# Editing a minibinder against a RimI-like acetylase

The target is the ribosomal protein S18 acetylase RimI-like enzyme from Halomonas.

Target sequence: MLSLSPARESDRDWAAALVRTNMREAYECHGLDWHPEAFEADWAAGENHLLWCEGACVGYLRLHYGEGIGYLQDLQIVAGRRDVGLGARALEAAKARARERRLEALRLKVFADSVAVRFYRRHGFVTLLDEPPLIGMECRLAAAG

Starting binder sequence: MKKRIVTSYEIQIYPDYIKIILFFKDGTKKEYRKVKNEFFSADRYIEANLLYLKVSKDYEIEK

The predicted pose of the binder on its target:
Amino acid sequence: MLSLSPARESDRDWAAALVRTNMREAYECHGLDWHPEAFEADWAAGENHLLWCEGACVGYLRLHYGEGIGYLQDLQIVAGRRDVGLGARALEAAKARARERRLEALRLKVFADSVAVRFYRRHGFVTLLDEPPLIGMECRLAAAG
Amino acid sequence: MKKRIVTSYEIQIYPDYIKIILFFKDGTKKEYRKVKNEFFSADRYIEANLLYLKVSKDYEIEK
């Protein structure tokens, strides 16, 4: 069982460290640097949640909204908990949050060479934008789900 | 023939675009931007980083 709670400003540094750690390899592969000011701008503009499983904080997600669409800007699970299906549960929690806000769809960008592409495709996302090295994906959230 | 040398840069994120400002050793600066598309809000941080990589390739980076 996985639940969301609103992240507070005191959680920001922990969340930033988690994102940086989890994305380190992808950044290295694509020659990207970590820019705290860009994370801080997205944090300030976004809806930030901690993810909880069995009383422990297991991750972080950030949503942003515009014109009836939800943007899943970040979804991160702590390293020791990834192999127990928490990613799928976290994604379903993000969809549930988007449905609570009556959004039409969730959108995201992901590196085209990421293993996450298969994960998102399995969970109802389809590719709508090809902008190398990224692809943009969307999952419709119509009332039937 | 010699590339201008970038000494620092700045990322600015606005509602409808991202701006990168390069600062050069000779005291000049140059701005670049990427305009919003349907997925812009989904990946503003990575988009800014990728824009910096793209534009900085034309220059030497000071270490």

All structures and binding outcomes described here are computed predictions, and none comes from an experiment.

1. The edit L53N is made in helix 1 of the starting binder, which serves as the parent. L53 rests against target G31. The design is predicted to bind more weakly, and the model cannot place it reliably on the target. Asparagine may give up leucine's nonpolar contact without reaching far enough to replace it with a polar one.

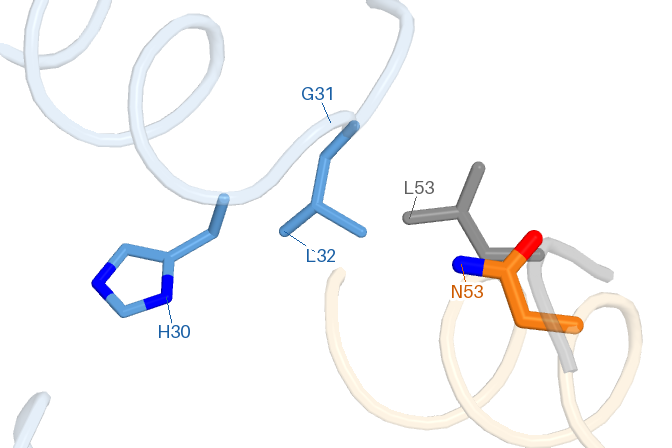
L53N beside target H30, G31 and L32, with the old side chain in gray, the new one in orange and target residues in blue. Here and below, any dashes link polar atoms that lie close in one sampled model; the discussion ignores those that don't recur across predictions.

2. L50F changes a helix residue that lies against target L32, P133 and L134. The edit is predicted to destabilize the complex, so leucine stays. No dependable binding geometry emerges. Because both side chains are hydrophobic, shape is the likely issue: a broad, rigid ring may fit this patch less well than leucine.

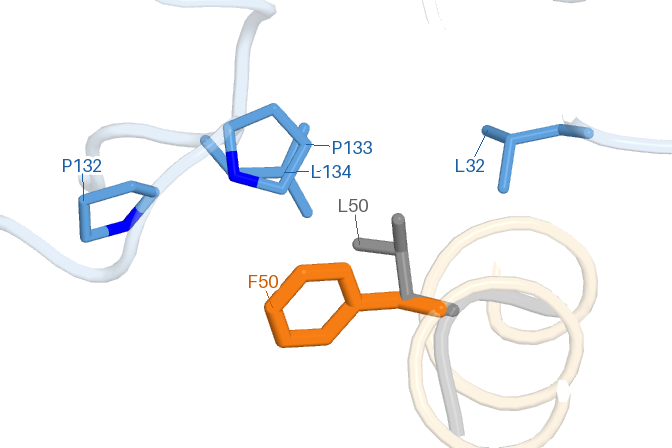
L50F with target L32, P132, P133 and L134.

3. N37Q+L53F alters the binder's loop and helix together. N37 hydrogen-bonds to target E131, and L53 touches target G31. By the model, this design is less likely to bind than the parent. Its contacts are uncertain. A longer amide could misalign the hydrogen bond, or the ring could crowd the target's backbone, but the effects cannot be separated.

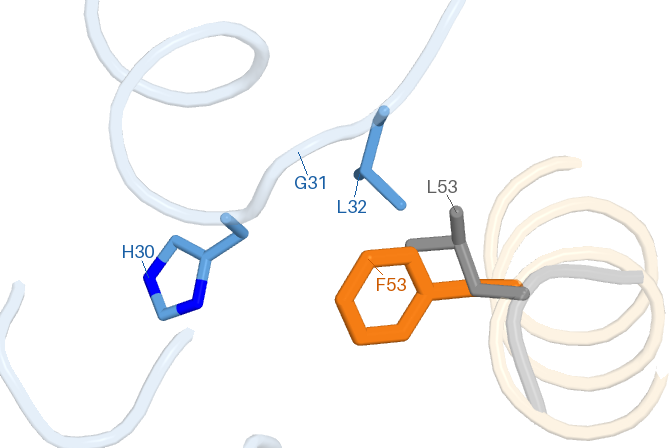
L53F near target H30, G31 and L32, with the variant superimposed on the parent's pose.

4. F39S replaces a loop residue nestled among target R107, K109, L128, L129, G136 and M137. Weaker binding is predicted, and the parent is kept. The model settles on no clear arrangement. Serine is probably too small and polar to cover this surface, which includes leucines and the hydrocarbon stems of basic side chains.

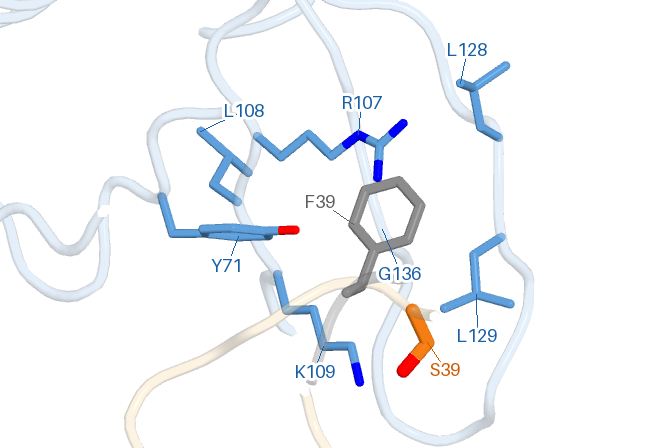
F39S among target Y71, R107, L108, K109, L128, L129 and G136.

5. Y9H+F39E combines an edit at the same loop position with one in strand 1, where Y9 leans on target H35 and hydrogen-bonds to it. The pair is predicted to destabilize the complex. Neither new side chain can be located with confidence. Burying a carboxylate may cost more than the nearby target R107 and K109 repay, although Y9H could also be responsible.

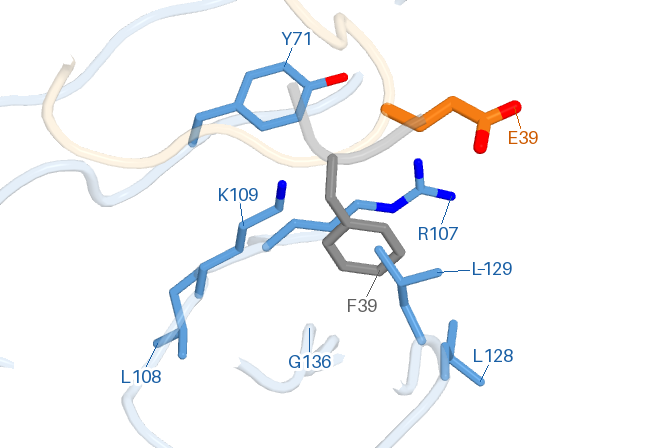
F39E with target Y71, R107, L108, K109, L128, L129 and G136.

6. S41Y changes a loop residue that touches target H64 and Y71 and has a backbone hydrogen bond to target Q73. The design is predicted to bind more tightly and becomes the parent. Y41 keeps the same partners, while binder I13 loses contact with target A38. The tyrosine ring probably covers more of the target's aromatic side chains than serine can.

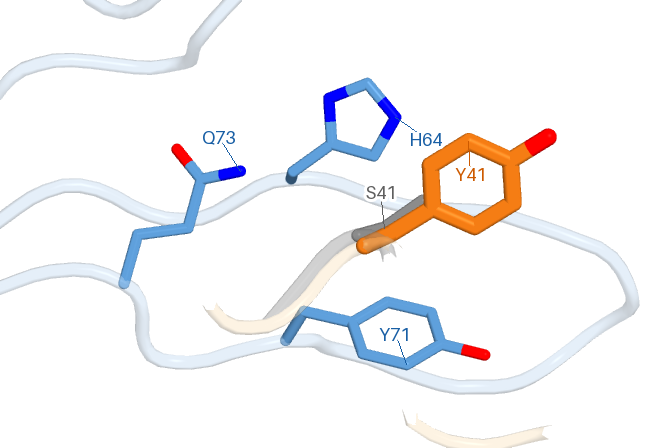
S41Y beside target H64, Y71 and Q73.

7. K34H is made in strand 3, where K34 forms a salt bridge with target E131. The model rates this design less likely to bind, and lysine is retained. There is no reliable structure to inspect, but histidine is shorter and mostly uncharged at neutral pH, so loss of the ion pair is a reasonable explanation.

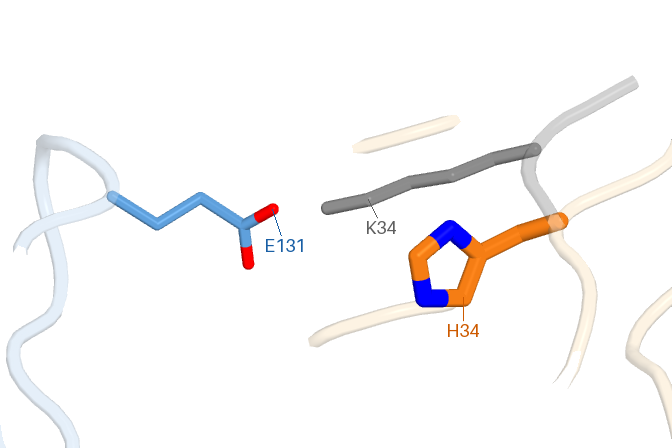
K34H and target E131.

8. E38N edits a loop residue joined to target Y71 and R107 by backbone hydrogen bonds. Binding is predicted to be weaker than the parent's, with the new contacts unresolved. The backbone bonds alone do not explain this, since asparagine could make them too. A negative charge may be useful near the target's positive R107.

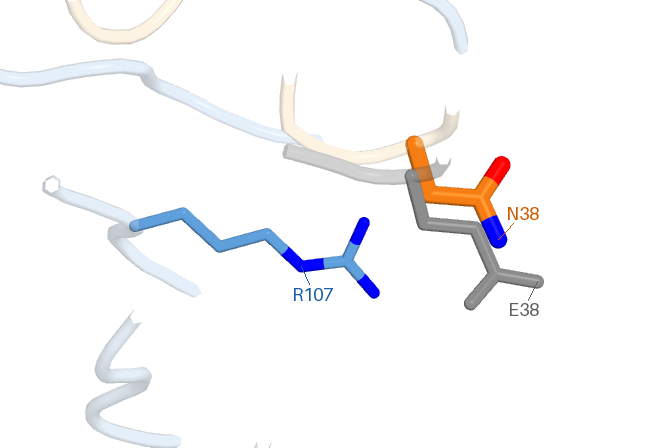
E38N and target R107.

9. Y41I replaces the tyrosine that lies against target H64 and Y71 and has a backbone bond to target Q73. The edit is predicted to destabilize the complex, so Y41 remains. The binder's placement is uncertain. Isoleucine lacks a flat ring, and its branch close to the backbone may strain the loop, suggesting that hydrophobicity alone is insufficient here.

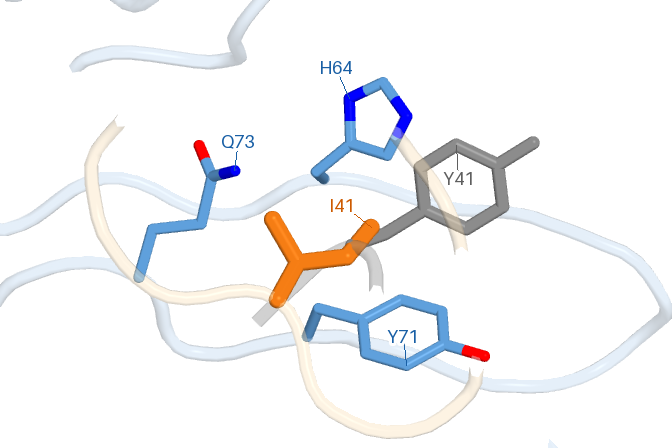
Y41I with target H64, Y71 and Q73.

10. K34N+R44K changes residues that form salt bridges, K34 with target E131 and the helix residue R44 with target D42. This design is less likely to bind, by the model, and yields no trustworthy geometry. Asparagine removes a charge, while lysine keeps one but lacks arginine's forked hydrogen-bonding group. Either edit could account for the result.

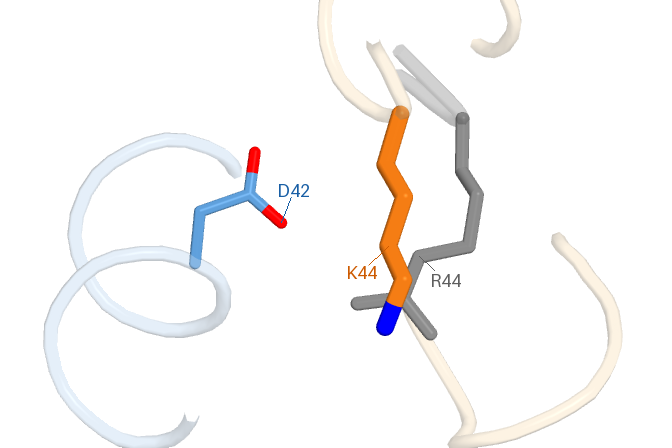
R44K and target D42.

11. F39I returns to the loop phenylalanine seated among target R107, K109, L128, L129, G136 and M137. The design is predicted to bind more weakly than the parent. Its contacts cannot be assigned reliably. Since isoleucine is also nonpolar, the site appears to favor the reach and flat shape of the phenyl ring.

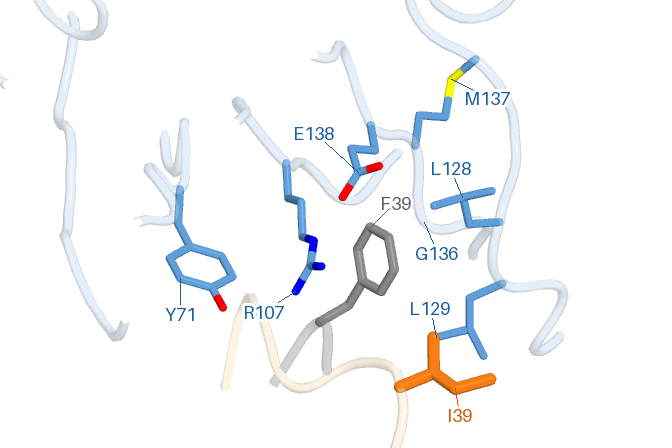
F39I superimposed on the parent's pose, with target Y71, R107, L128, L129, G136, M137 and E138.

12. E38W+I46F alters E38, with its backbone bonds to target Y71 and R107, and the helix residue I46, which meets target Y27, F111 and L134. The combination is predicted to destabilize the complex severely. No convincing bound arrangement is found. Either larger ring might crowd the interface, and the loop also loses a negative charge, but neither edit can be singled out.

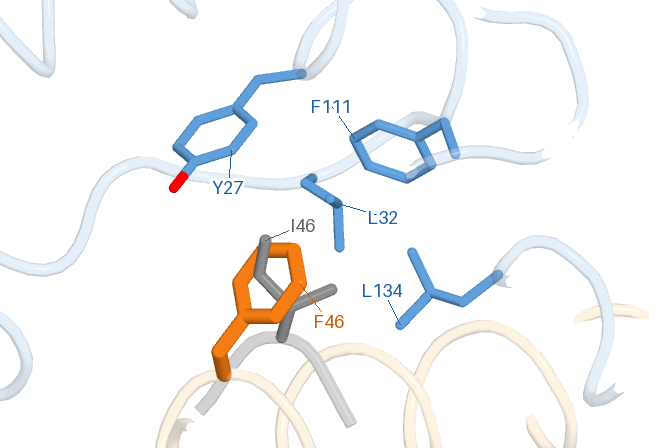
I46F among target Y27, L32, F111 and L134.

13. N49Q lengthens a helix side chain by one methylene group. N49 touches target L32 and hydrogen-bonds to target H35 and the backbone of target D33. Much tighter binding is predicted, and this design becomes the parent. Q49 keeps the L32 contact and the D33 bond, and now lies against H35 instead of hydrogen-bonding to it. The extra length may allow a more relaxed fit, though these modest changes do not fully explain so large a gain.

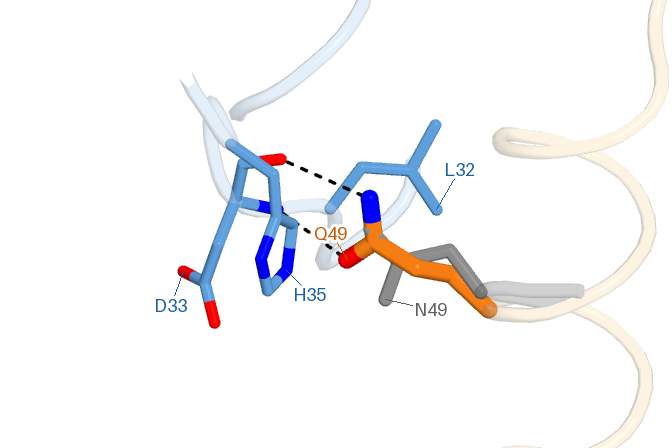
N49Q beside target L32, D33 and H35.

14. E47T+L53Q changes two helix residues. E47 contacts target K109 and L134, forming a salt bridge with the lysine but sitting near the like charge of target E131. L53 now only grazes target H30, G31 and L32. The pair is predicted to stabilize the complex and is carried forward. T47 hydrogen-bonds to K109, and Q53 to the backbone of H30 and G31. Binder E38 loses its bond to target Y71, while binder Y45 and Q49 lose contact with target A41 and H35, respectively. Relief of charge repulsion, the new hydrogen bonds, or both may outweigh these losses.

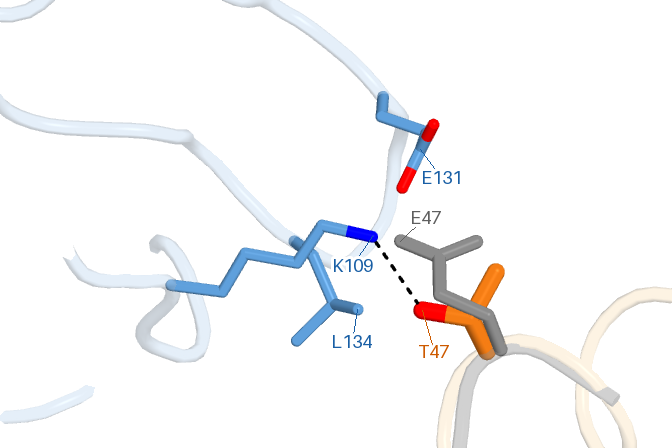
E47T with target K109, E131 and L134.

15. F39Y adds a hydroxyl to the ring that, in this parent, contacts target R107, K109, L128, L129, G136, M137 and E138. By the model, the design is far less likely to bind. Y39 merely brushes target Y71 and R107, and binder D43 loses its backbone hydrogen bond to target K109. The site probably has no room or polar partner for the hydroxyl, which would displace the whole ring.

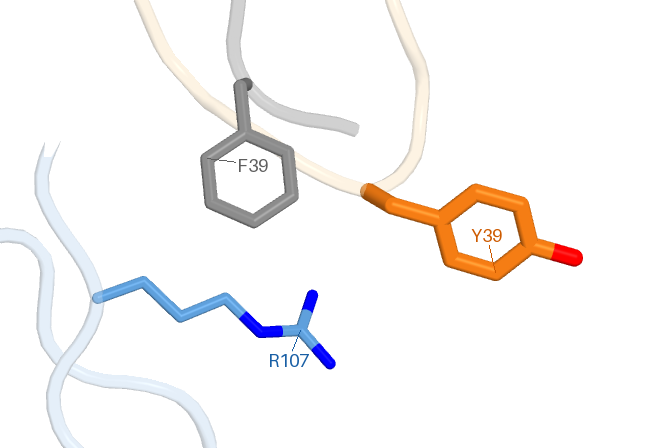
F39Y near target R107, with the parent binder superimposed on the new pose.

16. E38D shortens the acidic loop residue that has a backbone hydrogen bond to target R107. Predicted binding is essentially unchanged, and the parent keeps E38. D38 makes the same bond. Together with E38N, made in an earlier parent, this suggests that charge matters more here than side-chain length.

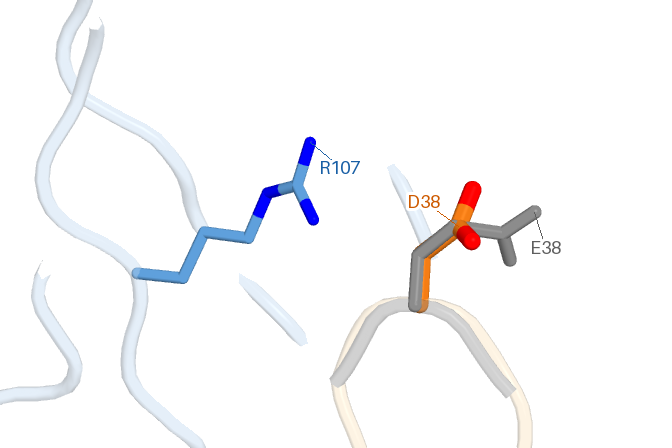
E38D and target R107.

17. A42E replaces a loop alanine that sits against target L108 and K109. The edit is predicted to destabilize the complex greatly, and alanine stays. E42 contacts target Y71, Q73 and L108, and its neighbors shift. Binder D43 loses its hold on target K109, F39 trades target E138 for L108, and E38 regains its backbone bond to target Y71. A long, charged side chain probably cannot fit where the methyl group sits without unseating the loop.

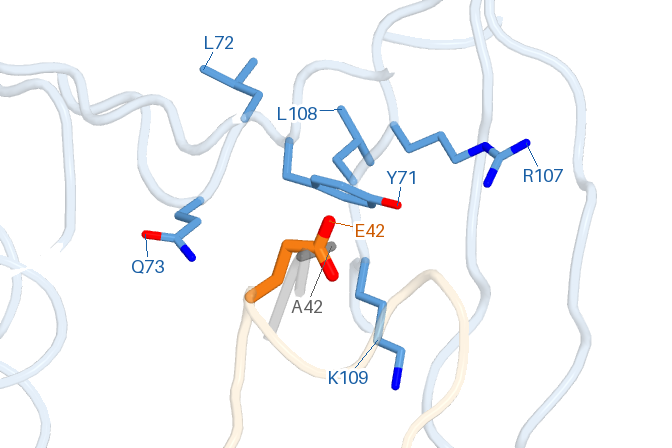
A42E among target Y71, L72, Q73, R107, L108 and K109.

The best design overall is design 14, which carries S41Y+E47T+N49Q+L53Q. It is predicted to bind far more tightly than the starting binder, and its interface is modelled with confidence.

Final binder sequence: MKKRIVTSYEIQIYPDYIKIILFFKDGTKKEYRKVKNEFFYADRYITAQLLYQKVSKDYEIEK

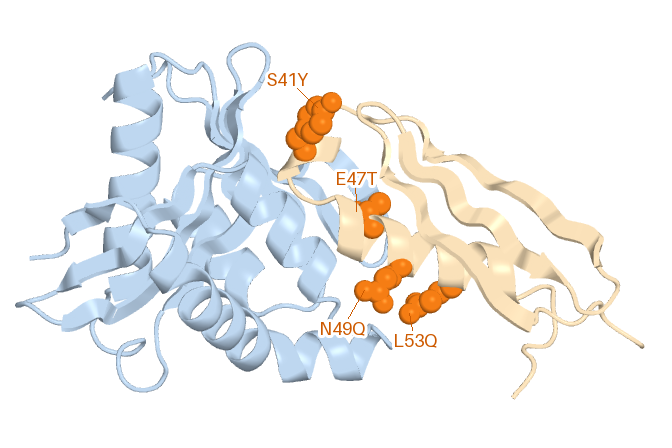
The final complex, with the target in pale blue, the binder in pale orange and side chains that differ from the start as orange spheres.

The predictions favor a binder loop that fits closely against the target's strands. Position 39 is best served by phenylalanine, beside target L128, L129 and M137, and serine, isoleucine and even tyrosine all fare worse. Position 41 favors tyrosine against target H64 and Y71. Position 42 appears to need a small side chain such as alanine, while position 38 accepts either acidic residue near target R107.

Along the binder's helix, the predictions favor leucine at 50 on the target's L32, P133 and L134, and glutamine at 49 reaching the backbone of target D33. Threonine at 47 and glutamine at 53 are supported only as a pair. The best design also keeps I46 against target Y27 and F111, and Y45 against target H35, though neither is edited on its own.

Opposite the target's acidic residues, the modelled interface favors lysine at binder position 34 for target E131. It also retains N37 near that glutamate and R44 opposite target D42, with support only from combined edits. The changes to avoid, by these predictions, are removing the charge at 34 or 38, placing a bulky ring at 50, adding polarity at 39 and putting a long acidic side chain at 42.